# Reshaping an antibody against ribosomal protein uL6

The surface our antibody covers on uL6, a protein of the large ribosomal subunit, centres on a helix. A hydrophobic patch lies along one side, and beyond its end runs a proline-rich loop flanked by charged residues.

Here is the target: MAYKASSIIRGMIEGVTNGFIKELNIVGVGYKAAVAGKNLNLALGFSHPVNLPIPTGITVETPKPTIIIIKGIDKEQVGQFAALIRSYKMPEPYLGKGILYKDEKIIRKAGKAAGK

And here is the starting Fv: VH: QVQLVQSGAEVKKPGASVKVSCKASGYSITKGTISWVRQAPGQGIEWMGWIKPLIGIANYAQKVQGRVTMTTDRSTSTAYMDLRSLRSDDTAVYYCARMLPPPDPEYDEEGGFDVWGQGTTVTVSS VL: DVVMTQSPLSLPVTLGQPASISCRSSQSLVHSNGNTYLNWFQQRPGQSPRRLIYKASNRDSGVPDRFSGSGSGTDFTLKISRVEAEDVGFYYCMQSLQLPYTFGGGTKVEIK

In silico complex, binder last:
């Protein structure tokens, strides 16, 4: 579903190229994401899966079950949707389980205090 | 002057529905999240859910899941909370509250509930 | 769910004296970005809540400097350096790190 919409947009308007991208990584045994129709489904160890409708103007891809790529032309809309997804499983300090922005500094930096 | 102004008090019977409005002024309602909370007489504060107007997505607390719908009308800068199948233990003051995102979209919102509505008393009695 | 526990439940104070309210969370409120998402609210009699403190120690605009927040991790304190008559009411902590957002049970501040 999303890839058909993305292909059409790329051919006509992609020249604008001001499209904004957020990438999220999922860390944790059994945690995964998949796009199904117009929804993003998240398995995050809850008793029920999380099913998020994909907003108009947003394209979501899951190239691997642990990677979510969010694209759109409205930077704030992309940012808010990415933040919502991450909020369902905020990363734990130092252990890294959860949903993280790619290159999220706190988790990937060696600056963590003494293994807290 | 950022304000959230809520609709007036309601008296309802068990089984009815109530729809409370929350009109935002002084900022764009698409700038963040509107949460709904409630406070039963003499009790603490309970979060009911939120809606993010820019993306049109709501999230509800488990206790009210299935009975509540939160929506926005961006043209009137108004958020709504519709609570159905009312019970006597739904008697409370209902508040809307705002949470803005930080300037950097890679981070979560600055903090919780910087602006509150004045409250709407909903009384459910037979 | 993150459980927030406040103490004391009732706090009678003398005008001009300090007051201290404790809040404890069942798990750390430190975000991966280094911020601590703990908020304090004041609810005066008959009014809606008003935010006093956000991110554990940041005083909101217009909040008197006699209010201060401290703590990190799971243990937090709201202090009023010199209580004034207008400080009567309920005080609540709230975590905004993860859903569902949860509040402490509240602390009633009264003047003796």
């Amino acid at each position: 579903m999303a890839y058909k919409a993305s292909s059409i947009i790329r051919g006509m308007i992609e020249g604008v190229t001001n499209g904004f991208i957020k990438e999220l990584n999922i860390v944790g045994v059994g945690y995964k994401a998949a796009v199904a129709g117009k929804n993003l489904n998240l398995a995050l160890g809850f008793s029920h899966p999380v099913n998020l409708p994909i907003p108009t103007g947003i394209t979501v891809e899951t190239p691997k079950p642990t990677i979510i790529i969010i694209k759109g032309i409205d930077k704030e809309q992309v940012g808010q949707f990415a933040a919502l997804i991450r909020s369902y499983k905020m990363p734990e300090p130092y252990l890294g389980k959860g949903i993280l922005y790619k290159d999220e500094k706190i988790i990937r930096k060696a600056g963590k205090a003494a293994g807290k | 002057q950022v304000q959230l102004v809520q609709s007036g008090a309601e008296v309802k019977k068990p089984g009815a529905s109530v729809k409370v409005s929350c009109k935002a002024s002084g900022y764009s309602i698409t700038k963040g999240t509107i949460s709904w909370v409630r406070q039963a007489p003499g009790q603490g504060i309970e979060w009911m859910g939120w809606i993010k107007p820019l993306i049109g997505i709501a999230n509800y607390a488990q206790k009210v899941q299935g009975r509540v719908t939160m929506t926005t009308d961006r043209s009137t800068s108004t958020a709504y909370m519709d609570l159905r199948s009312l019970r006597s233990d739904d008697t409370a003051v209902y508040y809307c509250a705002r949470m803005l995102p930080p300037p950097d979209p890679e981070y979560d919102e600055e903090g919780g509930f910087d602006v509150w509505g004045q409250g709407t008393t909903v009384t459910v009695s037979s | 769910d993150v459980v927030m526990t406040q103490s004391p439940l009732s706090l009678p104070v003398t005008l001009g004296q300090p007051a201290s309210i404790s809040c404890r969370s069942s798990q750390s409120l430190v975000h991966s970005n280094g911020n601590t998402y703990l908020n304090w609210f004041q609810q005066r009699p008959g009014q809606s809540p008003r935010r006093l403190i956000y991110k554990a120690s940041n005083r909101d605009s217009g909040v008197p400097d006699r209010f201060s927040g401290s703590g990190s991790g799971t243990d937090f304190t709201l202090k009023i350096s010199r209580v004034e008559a207008e400080d009567v009411g309920f005080y609540y902590c709230m975590q905004s790190l993860q859903l569902p957002y949860t509040f402490g049970g509240g602390t009633k501040v009264e003047i003796k």

All the structures and binding effects we discuss are computed predictions, with none measured at the bench. Numbering is sequential along each chain. Antibody residues are labelled heavy or light, and the rest belong to uL6. We compare each candidate with the parent, the best design so far.

## Heavy L54V and light S28A/S32L

We begin with heavy L54V and light S28A/S32L, which score far below the parent. In the parent, heavy L54 rests against E76, Q77 and Q80, light S32 hydrogen-bonds to R86 and E104, and light S28 has no stable partner. The candidate cannot be placed reliably, so we cannot say which mutation hurts.

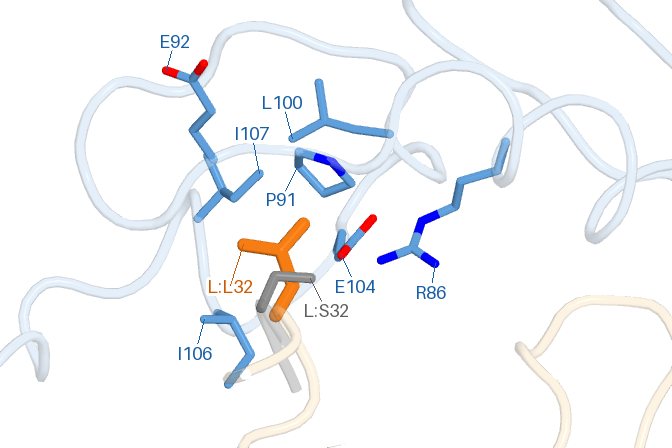
Light S32L is overlaid on the parent's pose near R86, E104 and I106, with the old side chain gray, the new one orange and the target blue. Here and below, any dashes link polar atoms that lie close in one sampled model; a bond that most other predictions lack is treated as absent in the text.

## Heavy P101Q/Y107G and light S32G

Heavy P101Q/Y107G with light S32G scores above the parent, and we keep all three. Heavy Q101 now reaches Q80, while heavy 107 stays out of steady contact. Light G32 trades serine's hydrogen bonds for backbone-to-backbone bonds with P91 and I107. Glycine may let the chains approach more closely, though the gain belongs to the trio.

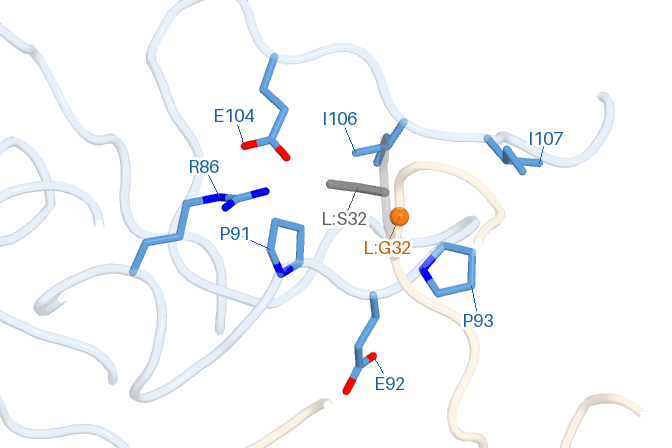
Light S32G is shown with R86, P91, E104 and I107.

## Heavy I55W/I57M and light G32M

With heavy I55W/I57M and light G32M, the candidate scores far below the parent. Both isoleucines cover the hydrophobic patch around P55 and F81, and light G32 lies against the target's backbone. Larger or longer side chains may crowd either site, but we have no trustworthy pose to check.

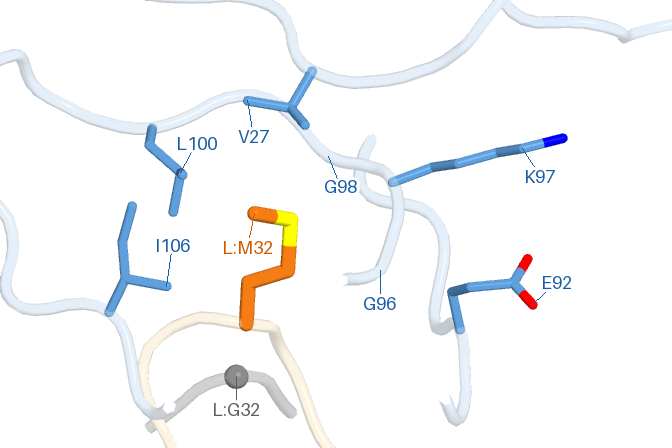
Light G32M is shown with E92, L100 and I106.

## Light L99H

Light L99H scores about level with the parent, so leucine stays. Either side chain leans on S87, suggesting some tolerance here. Heavy W50 loses its own contact with S87 at no apparent cost.

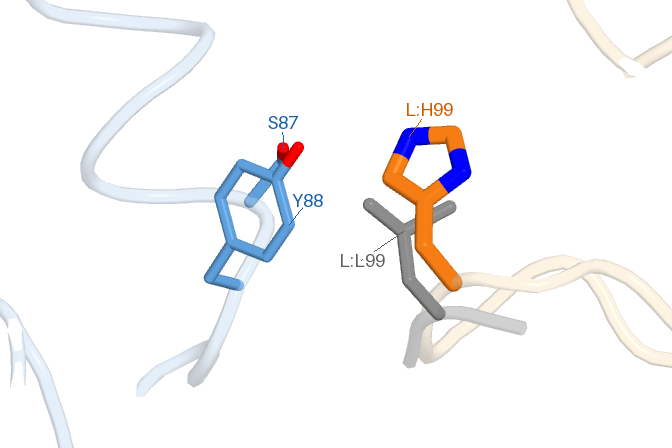
Light L99H appears beside S87 and Y88.

## Heavy K31F/K52L/I57K

Next comes heavy K31F/K52L/I57K, scoring far below the parent. Phenylalanine cannot replace the salt bridge from heavy K31 to E76. Heavy K52L alters a neighbour of L84, and heavy I57K brings a charge to the hydrophobic patch. The charge changes are plausible suspects, but no dependable pose emerges to confirm that.

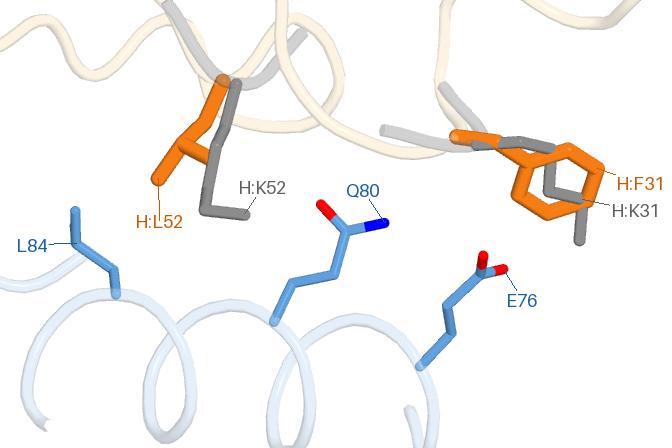
Heavy K31F/K52L is overlaid on the parent's pose near E76, Q80 and L84.

## Light V30T

Light V30T makes essentially no difference and is set aside. Threonine has much the same branched shape as valine, which may be why both sit against P93.

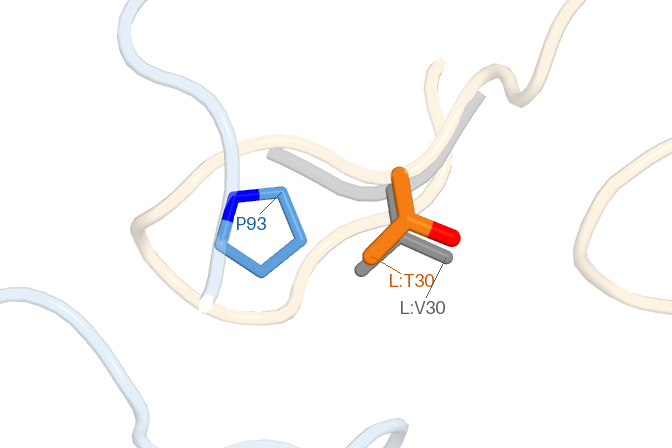
Light V30T appears next to P93.

## Light N33Q/G34R/L97I

The candidate carrying light N33Q/G34R/L97I scores below the parent. Light Q33 makes fuller contact with I107, but light R34 finds no steady partner, and light I97 only grazes M90, where leucine fits snugly. Meanwhile, R86 loses its salt bridge to heavy D108 and its hydrogen bond to light H31. Those losses probably outweigh the gains.

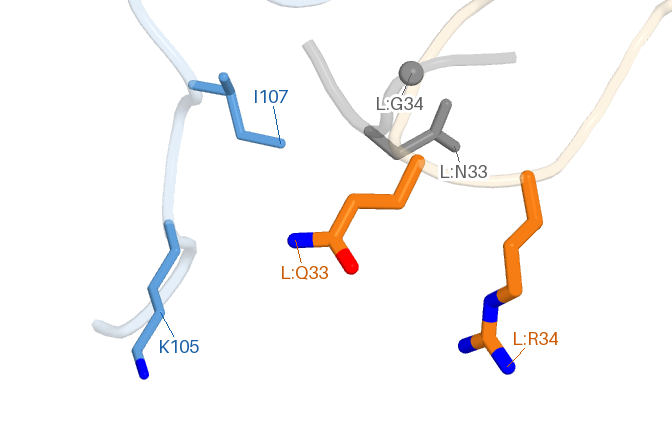
Light N33Q/G34R is shown with K105 and I107.

## Heavy W50G

Heavy W50G scores far above the parent and is carried forward. Tryptophan lies against L84 and S87, whereas glycine holds neither. Other contacts shift too: heavy K52 reaches Q80 and light L99 forms a backbone hydrogen bond with S87, while heavy I57 leaves F81 and heavy N59 releases Y88. We might infer that the large ring prevents a better overall fit. Notice that a residue can touch the target and still be a predicted liability.

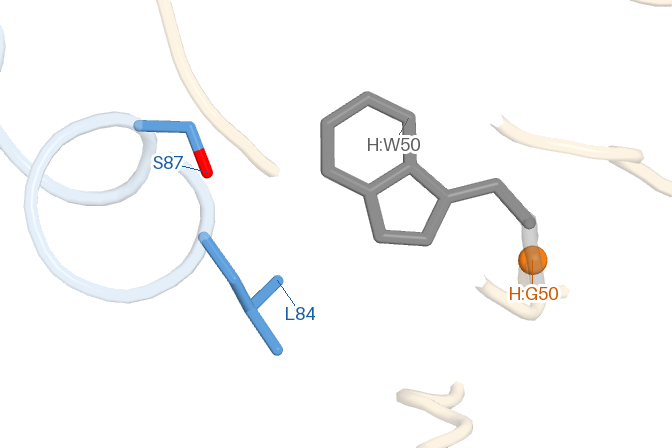
Heavy W50G appears with L84 and S87.

## Heavy K52V/E106N

Add heavy K52V/E106N, and the candidate scores above the parent, becoming our new one. Valine keeps the contacts with Q80 and L84, perhaps benefiting from having no charge beside that leucine. Heavy N106 gives up a salt bridge to K22, while heavy P105 gains R86 and light Q98 engages K89 and the M90 backbone. We cannot separate the two mutations' contributions.

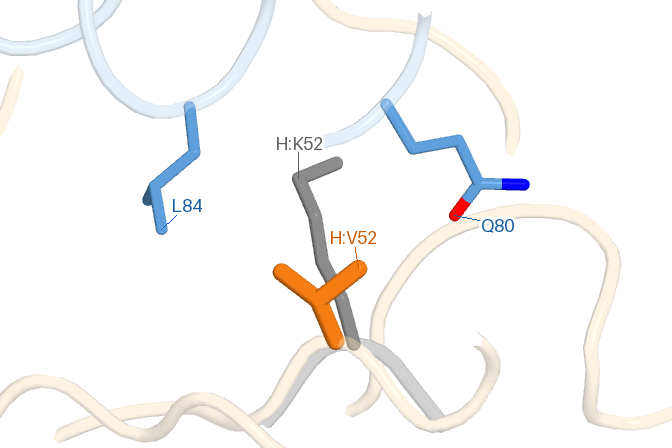
Heavy K52V is shown with Q80 and L84.

## Heavy L54Y and light V30Y

Together, heavy L54Y and light V30Y score on a par with the parent, which we retain. Both tyrosines keep the old contacts and reach further, the heavy one hydrogen-bonding to D74 and the light one touching Y94 and K109. But heavy T30 loses its bond to Q80 and heavy K31 its bridge to E76, possibly cancelling any benefit.

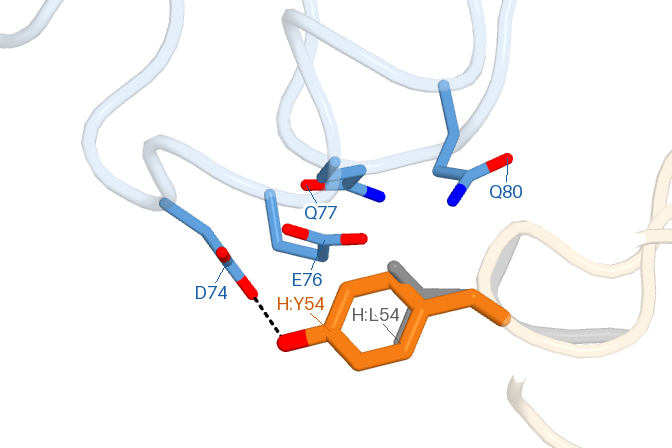
Heavy L54Y appears among D74, E76, Q77 and Q80.

## Heavy L54F/P103A and light V30L

Heavy L54F/P103A plus light V30L scores below the parent. Phenylalanine adds contact with D74, the E76 salt bridge disappears again, and light L30 stays on P93. Heavy A103 loses proline's contact with M90 and its backbone bond to R86, and heavy P105 slips from R86 and Y101. A loosened CDR-H3 is a reasonable, unproven explanation.

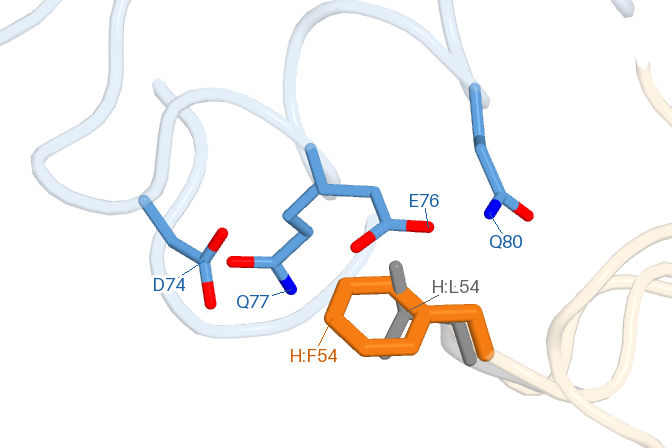
Heavy L54F is shown with D74, E76, Q77 and Q80.

## Heavy P102T and light G34D

For heavy P102T and light G34D, the result is roughly a tie, and the parent stands. Threonine, like proline, only brushes A83, S87 and M90. Light D34 settles against I107 and forms a salt bridge to K109, but R86 loses contact with heavy P105 and light H31, which may offset that gain.

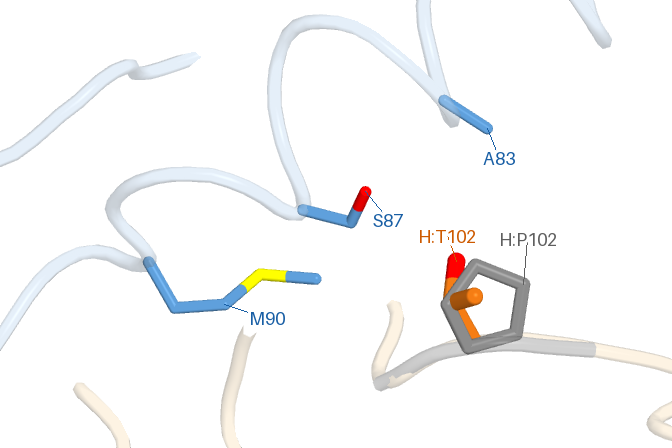
Heavy P102T appears near A83, S87 and M90.

## Heavy T30P/K31R and light G32D

Combining heavy T30P/K31R with light G32D gives a candidate that scores far below the parent. Heavy P30 loses the backbone bond to Q80, although heavy R31 preserves the E76 bridge. Light D32 loses the bond to I107 and puts a negative charge near E104. Repulsion and lost bonds could both contribute.

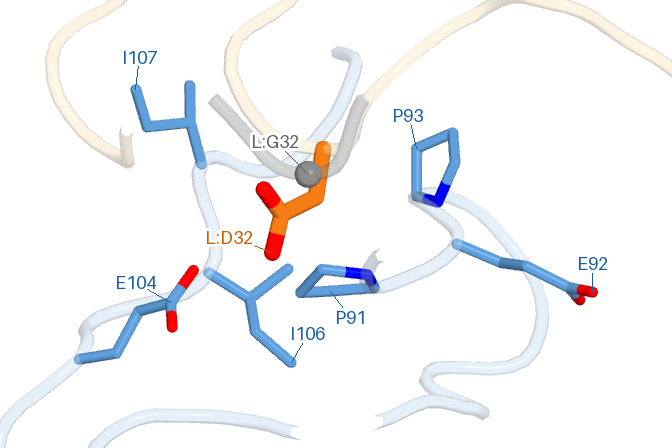
Light G32D is shown with P91, P93, E104, I106 and I107.

## Light G32K

On its own, light G32K scores far below the parent. Lysine touches P91 and I107, but the backbone bond to I107 goes, and heavy P103 and heavy P105 both let go of R86. Since candidates with either charge here fare badly, size looks like the underlying problem.

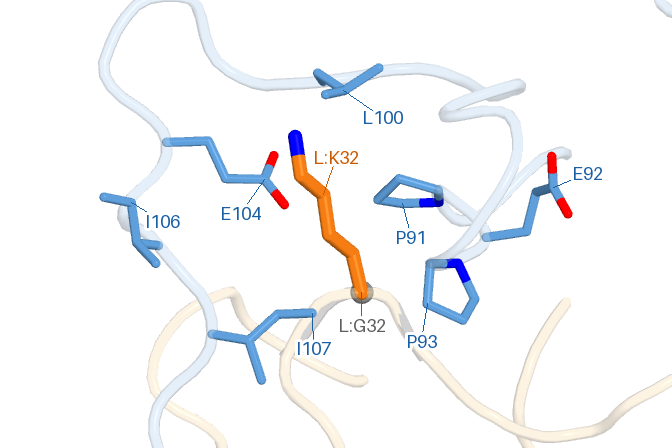
Light G32K appears with P91, E104 and I107.

## Heavy W50G/K52V/P101Q/E106N/Y107G and light S32G

Our best design overall carries heavy W50G/K52V/P101Q/E106N/Y107G and light S32G. It scores far above the start, and its interface is predicted with confidence.

Here is its sequence: VH: QVQLVQSGAEVKKPGASVKVSCKASGYSITKGTISWVRQAPGQGIEWMGGIVPLIGIANYAQKVQGRVTMTTDRSTSTAYMDLRSLRSDDTAVYYCARMLQPPDPNGDEEGGFDVWGQGTTVTVSS VL: DVVMTQSPLSLPVTLGQPASISCRSSQSLVHGNGNTYLNWFQQRPGQSPRRLIYKASNRDSGVPDRFSGSGSGTDFTLKISRVEAEDVGFYYCMQSLQLPYTFGGGTKVEIK

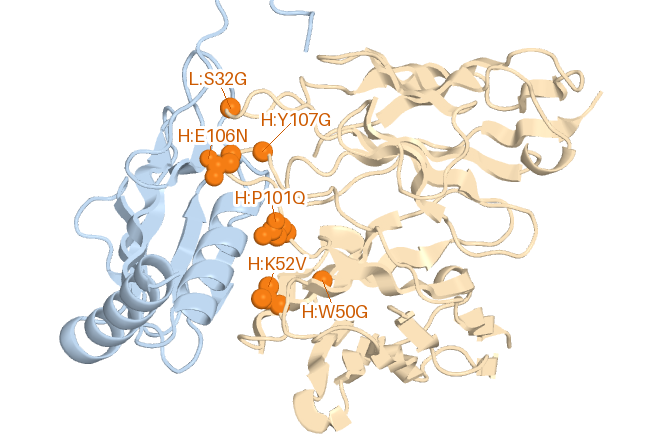
The whole final complex shows uL6 in pale blue and the antibody in pale orange, with side chains that differ from the start as orange spheres.

So what does uL6 want? Over the helix and neighbouring patch, the predictions favor aliphatic side chains at heavy 52, 54, 55 and 57, bordered by heavy T30 bonding to Q80 and a positive heavy 31 facing E76. Around R86 and the following loop, they favor prolines at heavy 103 and 105, light H31 as a hydrogen-bond partner, light L97 against M90, and hydrogen bonds from light 98 and 99 to the target's backbone.

Most clearly, they favor glycine at heavy 50 and light 32, apparently to allow a close approach. For predicted binding, avoid bulk at those positions, be wary of charge on the hydrophobic patch, and do not expect extra contacts at the rim to help when they cost existing bonds to E76, Q80 or R86.